The target is a hotdog fold thioesterase from Actinomycetes.

Target sequence: MTDTRSDPRPESPWITTDELNANGGELAARMGILFTEVGYDRVVATMPVEGNTQPYGILHGGASVVLAESVGSMMAVLYAGEGRAAVGMTINAIHHRPASSGMVTAVGTVMQAGRTTASIAIVLTDDQGRRVCSCTLLCQLRDAPPVQSGQRAG

Starting binder: SNYKIKLSILSNLVKMLTKKGFDEERVKRLIKILEKFSIKQLAKAFARVNRLIRNGGSDDEIEKAIKEIAKEN

Computed backbone of the complex, before any changes:
Amino acid sequence: MTDTRSDPRPESPWITTDELNANGGELAARMGILFTEVGYDRVVATMPVEGNTQPYGILHGGASVVLAESVGSMMAVLYAGEGRAAVGMTINAIHHRPASSGMVTAVGTVMQAGRTTASIAIVLTDDQGRRVCSCTLLCQLRDAPPVQSGQRAG
Amino acid sequence: SNYKIKLSILSNLVKMLTKKGFDEERVKRLIKILEKFSIKQLAKAFARVNRLIRNGGSDDEIEKAIKEIAKEN
């Protein structure tokens, strides 16, 4: 009999993509942010360029940052654990390439996570797999009171 | 890959239409149109359908938007 009681984390994440997308909040809904993968190895979300452009018709750099923060914050929440919260402290963004149409995809992976902090790398790519934006997000991890302590970060 | 990206966008477009209340036959007709879309057309369709749904657009307006994208280059 195989006793697979090795459990570095409790099984799969307690949040599914369907639940996350249903409760993503007004900004994510307006921007068309869609989580497609949620897991401890990575979090993935997409966003259309259309509807998120700056005045000259290319993807707004700030829209890239919103997508990156959304992905990174979810990753931090997963590492914080159920019943805890993640509060964004800083995000850094390097914009490498414009995106003028299609979807951009953000992939978040943990760089380091401990009891009180998590740092997340987020890479945005265009439809051709080219790097559009690179971000790092630092979050503080803390016990979650009934009120959302993370609201202050946004 | 491009194929995986297209499939992901298409799948989520279908989910949006189903959640909006499109019946199965209407969704099947729209899938036949959407399957021929490039990634750029699919992304545009996703953005416009999302916006129409959020703004209370009718099913006819949503279908029209998808069909108009099919006519673009």

All structures here are computed, and every change in binding reflects how a prediction model judges the interface, not a measurement.

The first mutant, I9L with R54E, is less likely to bind, by the model. In the starting design, our baseline, Ile9 of helix 1 rests on the target's Met103, and Arg54 of helix 3 lies against target Ala29 and Arg30. Glutamate should relieve the repulsion from Arg30, but the mutant cannot be placed reliably, so the contacts offer no explanation.

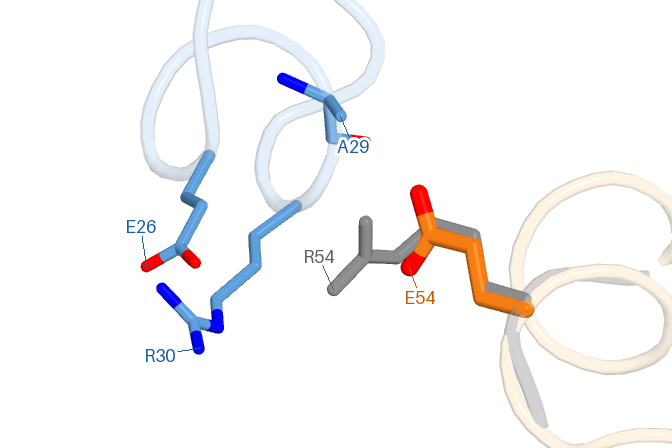
R54E overlaid on the baseline pose near target Glu26, Ala29 and Arg30, with the old side chain gray, the new one orange and target residues blue. Only one of the repeated predictions is pictured each time, with dashes for its possible hydrogen bonds; a bond that most other predictions lack is treated as absent in the text.

A47L with R48S is predicted to be harmful. Both sit on helix 3, where Ala47 fits against the target's Pro48 and Glu50, and Arg48 forms a salt bridge with that glutamate. The new pose is uncertain, but leucine may crowd a close fit, and serine cannot replace the charge.

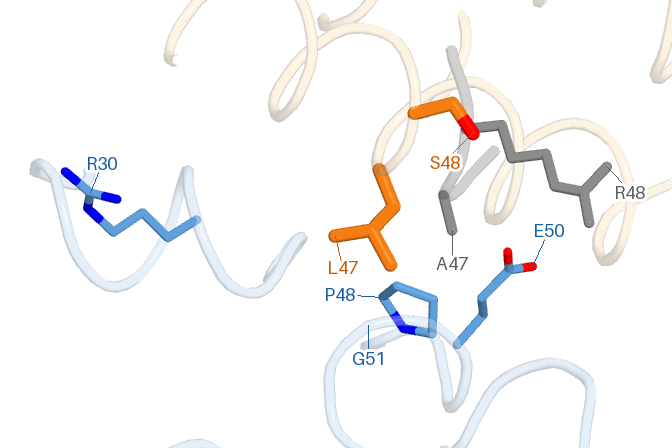
A47L and R48S with target Arg30, Pro48, Glu50 and Gly51.

Combining I39D, F46L and R48A gives a predicted loss, with no dependable placement. Binder Ile39 lies against the target's Asp127, where another aspartate would probably be repelled. Leucine also shrinks the surface that Phe46 offers to target Gly32 and Leu34, while alanine cannot make Arg48's salt bridge.

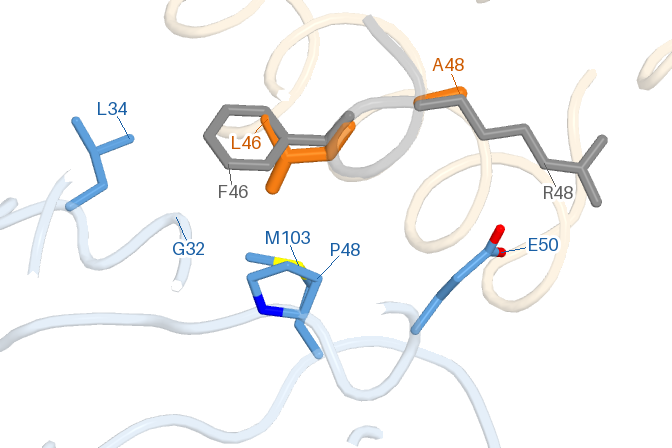
F46L and R48A overlaid on the baseline pose, with target Gly32, Leu34, Pro48, Glu50 and Met103.

With R29E and I39M, the modelled interface improves greatly. Binder position 29, on helix 2, has no persistent target contact before or after. Met39 meets the target's Asp127 as isoleucine did, while on helix 1 Lys4 now lies against target Glu37 and Ile5 against target Thr46. Flexible, unbranched methionine may let the binder settle better, though the substitutions are not tested separately. This becomes the baseline.

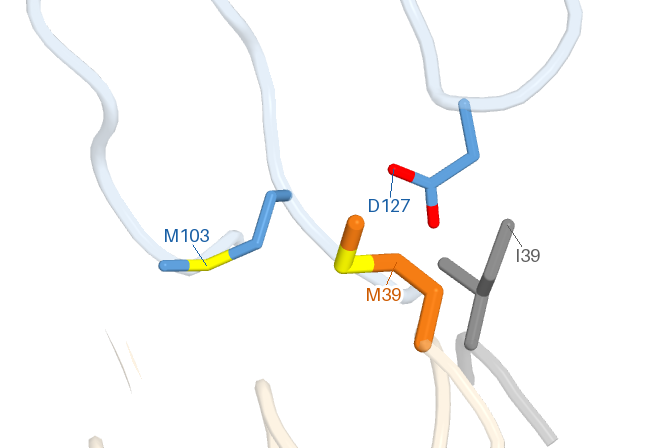
I39M beside target Met103 and Asp127.

I5V, K15Y and R54V together bring a large predicted loss, and the model finds no convincing pose. Valine shortens Ile5, which covers the target's Thr46 and Thr105. Tyrosine cannot reproduce the salt bridge from Lys15 to target Asp18, and Val54 has less reach toward target Ala29 and Arg30.

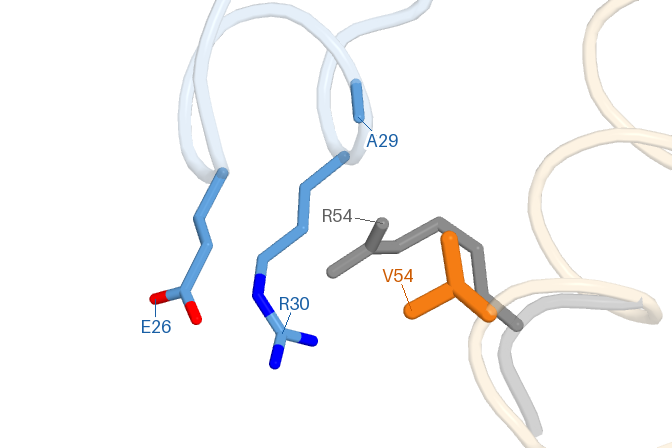
R54V near target Glu26, Ala29 and Arg30.

The pair I5V and R48K is expected to hurt badly. Both look conservative, yet the binder's position becomes uncertain. Valine may fall short of the target's Thr46 and Thr105, and lysine, though still positive, lacks the broad guanidinium group that arginine presents to target Glu50.

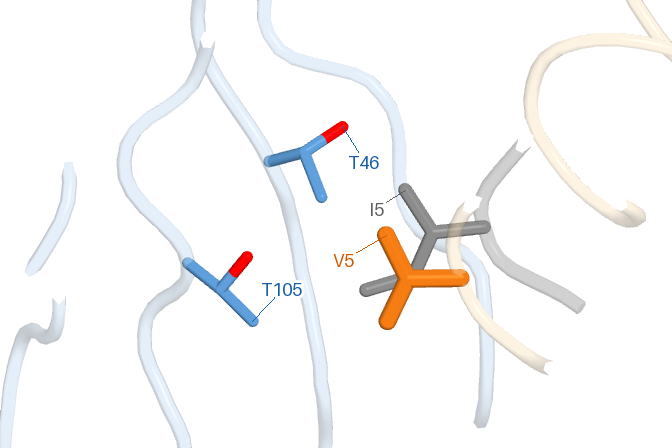
I5V with target Thr46 and Thr105.

A mutant carrying M39I, F46L and R48K is far less likely to bind, by the model. It restores isoleucine beside the target's Asp127, removes the aromatic ring now lying on target Gly32 and Pro48, and again offers lysine to target Glu50. Without a trustworthy pose, I cannot say which matters most.

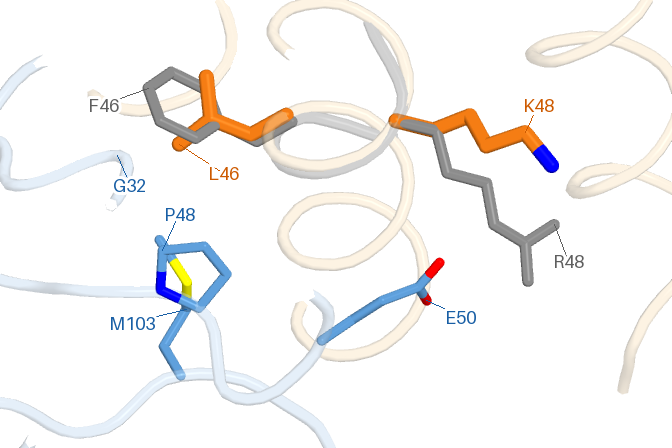
F46L and R48K overlaid on the baseline pose, with target Gly32, Pro48, Glu50 and Met103.

On introducing I5Q and N50L, the modelled interface deteriorates sharply. Gln5 keeps contact with the target's Thr46 and hydrogen bonds to its Thr105. However, binder Asn50 had bonded to the backbone of target Ala29, and leucine, with no polar group, only grazes that stretch. Lys4 also stops resting against target Glu37. The new bond apparently does not cover these losses.

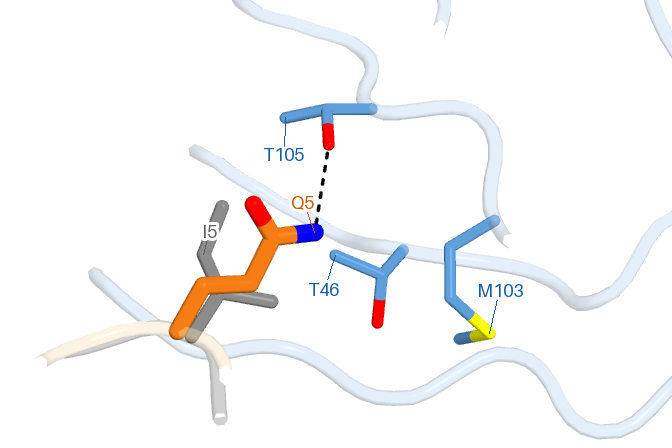
I5Q among target Thr46, Met103 and Thr105.

K4E with R54K is predicted to be very harmful. Lys4 forms a salt bridge with the target's Glu37, so reversing its charge probably turns attraction into repulsion, while Lys54 keeps a positive charge where arginine faced target Arg30. No reliable pose emerges to check this.

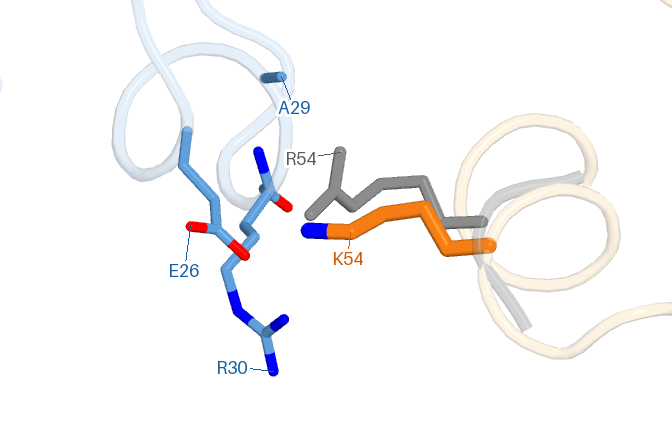
R54K overlaid on the baseline pose, near target Glu26, Ala29 and Arg30.

A43G with F46Y yields a large predicted gain. Tyr46 keeps the ring contacts with the target's Gly32 and Pro48, reaches its Met103, and hydrogen bonds to the Gly32 backbone, which phenylalanine's side chain cannot do. Gly43 only brushes target Gly102 and Met103, where alanine sat firmly, and Lys40 settles against target Ser101. The added bond is an attractive explanation, but losing the methyl may also let helix 3 approach more closely. Both enter the baseline.

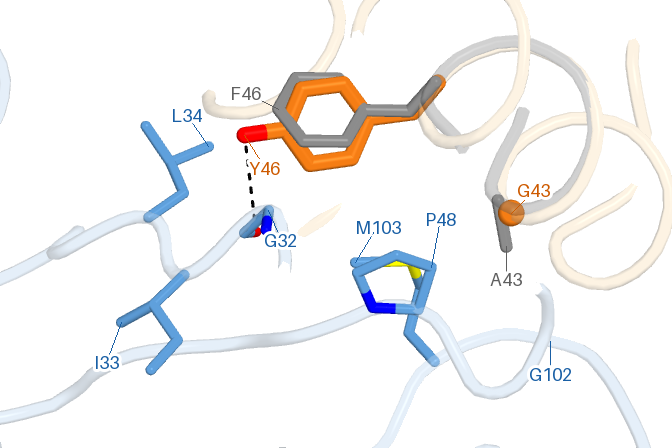
F46Y and A43G with target Gly32, Ile33, Leu34, Pro48, Gly102 and Met103.

I9S plus R48G is expected to hurt considerably, and the pose is left unresolved. Serine puts a small polar group where Ile9 met the target's hydrophobic Met103. Glycine removes the salt bridge to target Glu50 and may loosen helix 3.

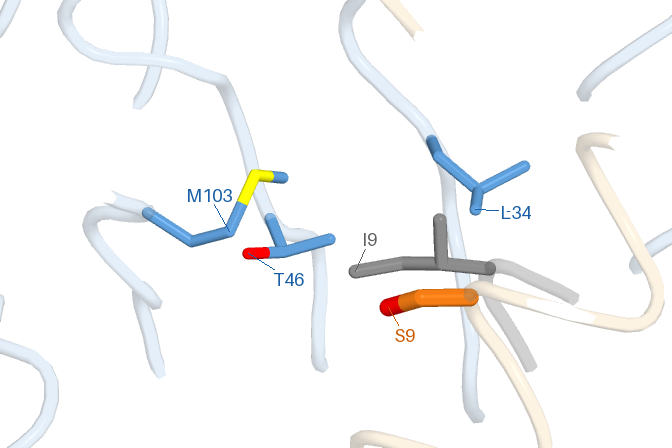
I9S overlaid on the baseline pose, with target Leu34, Thr46 and Met103.

For S8Q, K40T and R54H, the result is a steep predicted loss. Gln8 stays on the target's Thr36, and Thr40 trades target Ser101 for Gly102 and a hydrogen bond to Asp127. His54 no longer holds target Ala29 and Arg30. Although Tyr46 picks up target Leu34, it loses its bond to Gly32, while the Lys4 salt bridge and Ile5's contact with target Thr46 also disappear. The damage seems to spread well beyond the substituted sites.

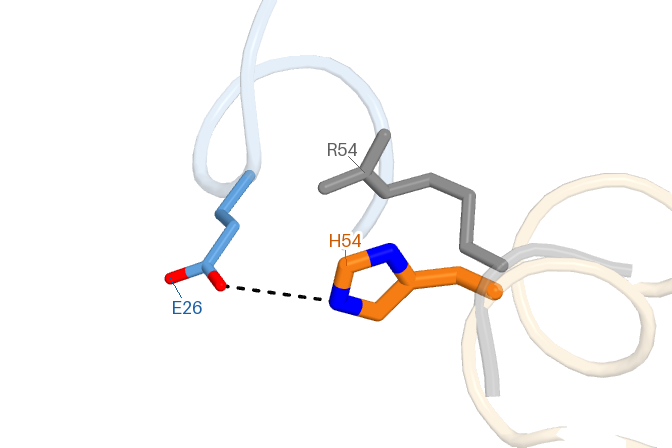
R54H near target Glu26, with the baseline binder overlaid on the mutant's pose.

K4R with M39H makes the binder much less likely to bind, by the model. Arg4 hardly reaches the target's Glu37, so keeping the charge does not keep the salt bridge. Met39 now spans target Met103 and Asp127, but the stiffer, more polar histidine retains only Asp127. Ile5 leaves target Thr46, and Tyr46 loses both Met103 and its bond to Gly32, suggesting that both helices are less well seated.

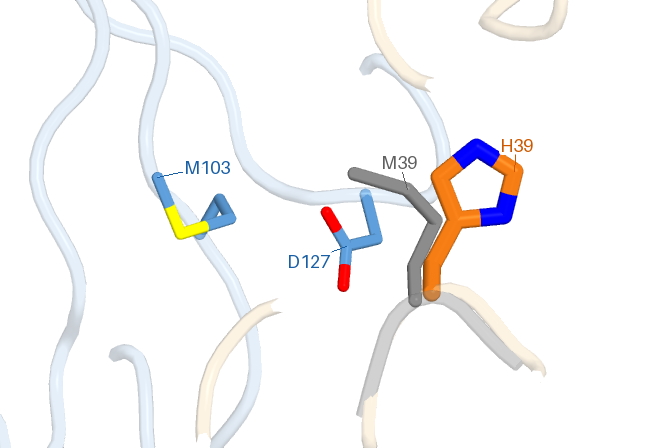
M39H beside target Met103 and Asp127.

E24Q with R54L is predicted to be harmless, though no improvement, and the baseline stays. Binder position 24, on helix 2, makes no lasting contact either way. Leu54 only skims the target's Ala29 and Arg30, so lost packing may be offset by relief from charge repulsion. Arg54 therefore looks dispensable, and the earlier losses involving it may owe much to the accompanying substitutions.

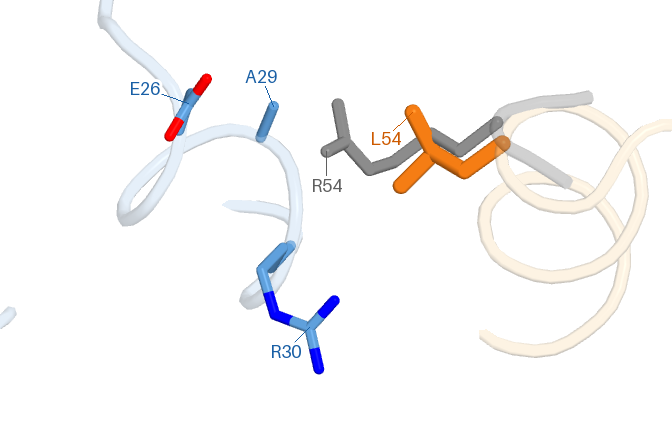
R54L near target Glu26, Ala29 and Arg30.

S8A, I9V and T18S, all on helix 1, are together predicted to be helpful. Ala8 rests on the target's Thr36 as serine did. Val9 lightly touches target Leu34, Thr46 and Met103, where isoleucine pressed on Met103, and binder position 18 stays free of stable target contacts. The contacts do not explain the gain, though alanine's preference for helices may contribute. All three are carried into the baseline.

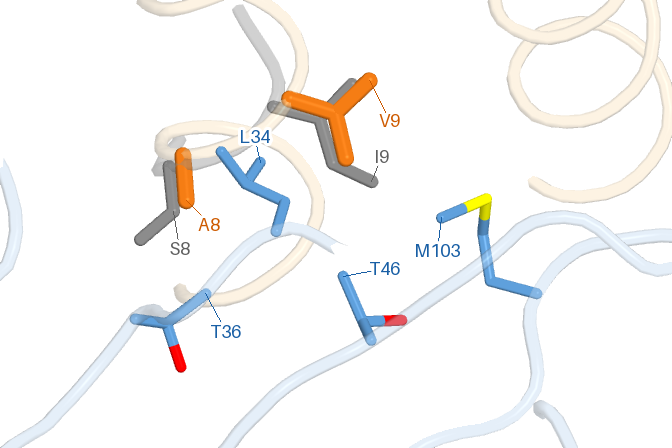
I9V and S8A with target Leu34, Thr36, Thr46 and Met103.

With N2F and K44L, the modelled interface deteriorates. Phe2 spreads over the target's Asp127, Gln128 and Gly129, but gives up Asn2's hydrogen bond to the Asp127 backbone. Leu44 lies against target Glu50, which lysine only grazed, and Arg48 loses its hold on that glutamate. Nonpolar contact seems a poor exchange for these polar interactions.

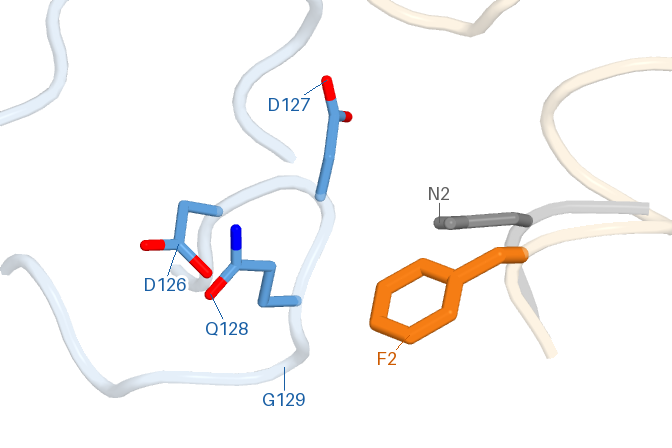
N2F along target Asp126, Asp127, Gln128 and Gly129.

Y46N with R48N produces a heavy predicted loss. Asn46 still bonds to the target's Gly32 backbone and touches its Pro48, but no longer covers Gly32 or Met103, and Asn48 makes only glancing contact with target Glu50. The binder shifts, losing Asn2's packing against target Asp127 and the contacts of Asn50 and Arg54 with target Ala29. The Gly32 bond alone is apparently not enough to hold the pose.

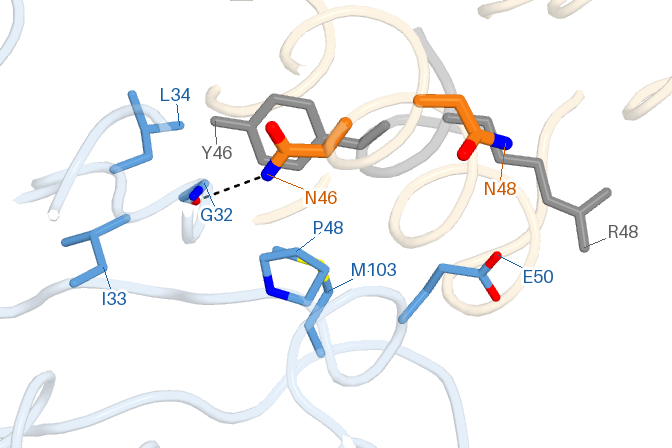
Y46N and R48N with target Gly32, Ile33, Leu34, Pro48, Glu50 and Met103.

The combination K4Y, R48K and R54Y is expected to hurt. Tyr4 escapes Lys4's repulsion from the target's Arg42 but forfeits the salt bridge to its Glu37, and Lys48 does not engage target Glu50. Tyr54 lies against target Arg30 and hydrogen bonds to it, Ile5 gains target Met103, and Lys44 moves onto Glu50, yet these additions seem not to repay the missing salt bridges.

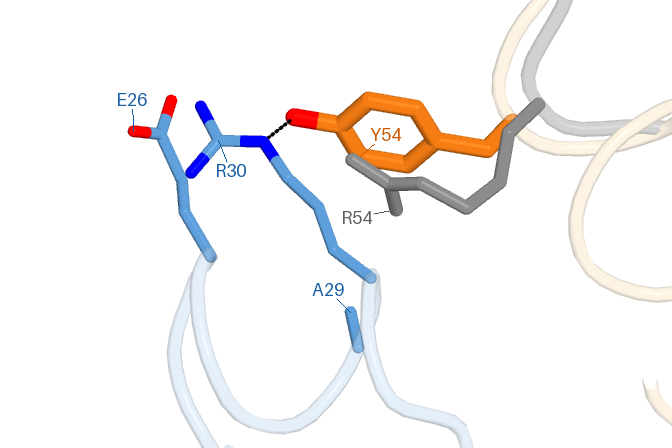
R54Y near target Glu26, Ala29 and Arg30.

The best design overall is the baseline carrying S8A, I9V, T18S, R29E, I39M, A43G and F46Y. It has a confidently modelled interface and is predicted to be far more likely to bind than the starting design.

Final binder: SNYKIKLAVLSNLVKMLSKKGFDEERVKELIKILEKFSMKQLGKAYARVNRLIRNGGSDDEIEKAIKEIAKEN

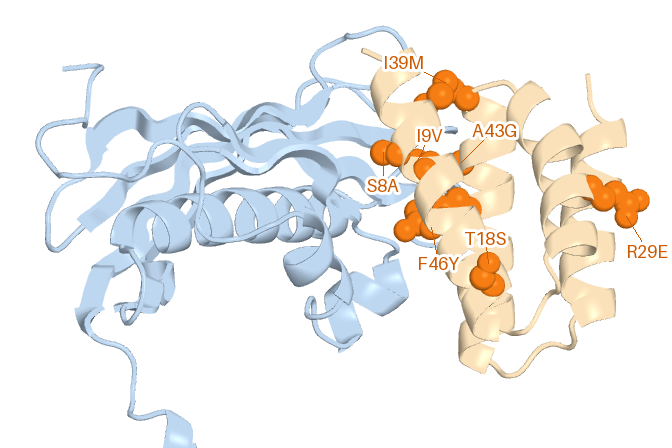
The whole final complex, with the target pale blue, the binder pale orange and side chains that differ from the start as orange spheres.

For this target, the predictions favor a nonpolar center surrounded by well-placed polar contacts, supplied by binder helices 1 and 3. On helix 3, they favor tyrosine at 46, covering the target's Pro48 and Met103 while bonding to its Gly32 backbone, and flexible methionine at 39 against target Met103 and Asp127. Small residues suit the neighboring positions, glycine at 43 and alanine at 47. On helix 1, they favor isoleucine at 5 over target Thr46 and Thr105, with compact, nonpolar alanine and valine at 8 and 9.

Around this center, the preferred designs keep Arg48 paired with target Glu50, Lys4 with target Glu37, and Lys15 with target Asp18. Binder Asn2 and Asn50 bond to the target backbone at Asp127 and Ala29, while Asn12 and Lys40 rest on target Leu34 and Ser101. Position 54 appears more forgiving, since it accepts leucine.

The predictions argue against replacing Arg48 or Lys4, even with another positive residue, against giving up the aromatic ring at 46, against aspartate or histidine at 39, and against exchanging the backbone-bonding asparagines for hydrophobic side chains. Because every mutant combines substitutions, each of these preferences is an inference, firmest where the pattern repeats, as it does for Arg48.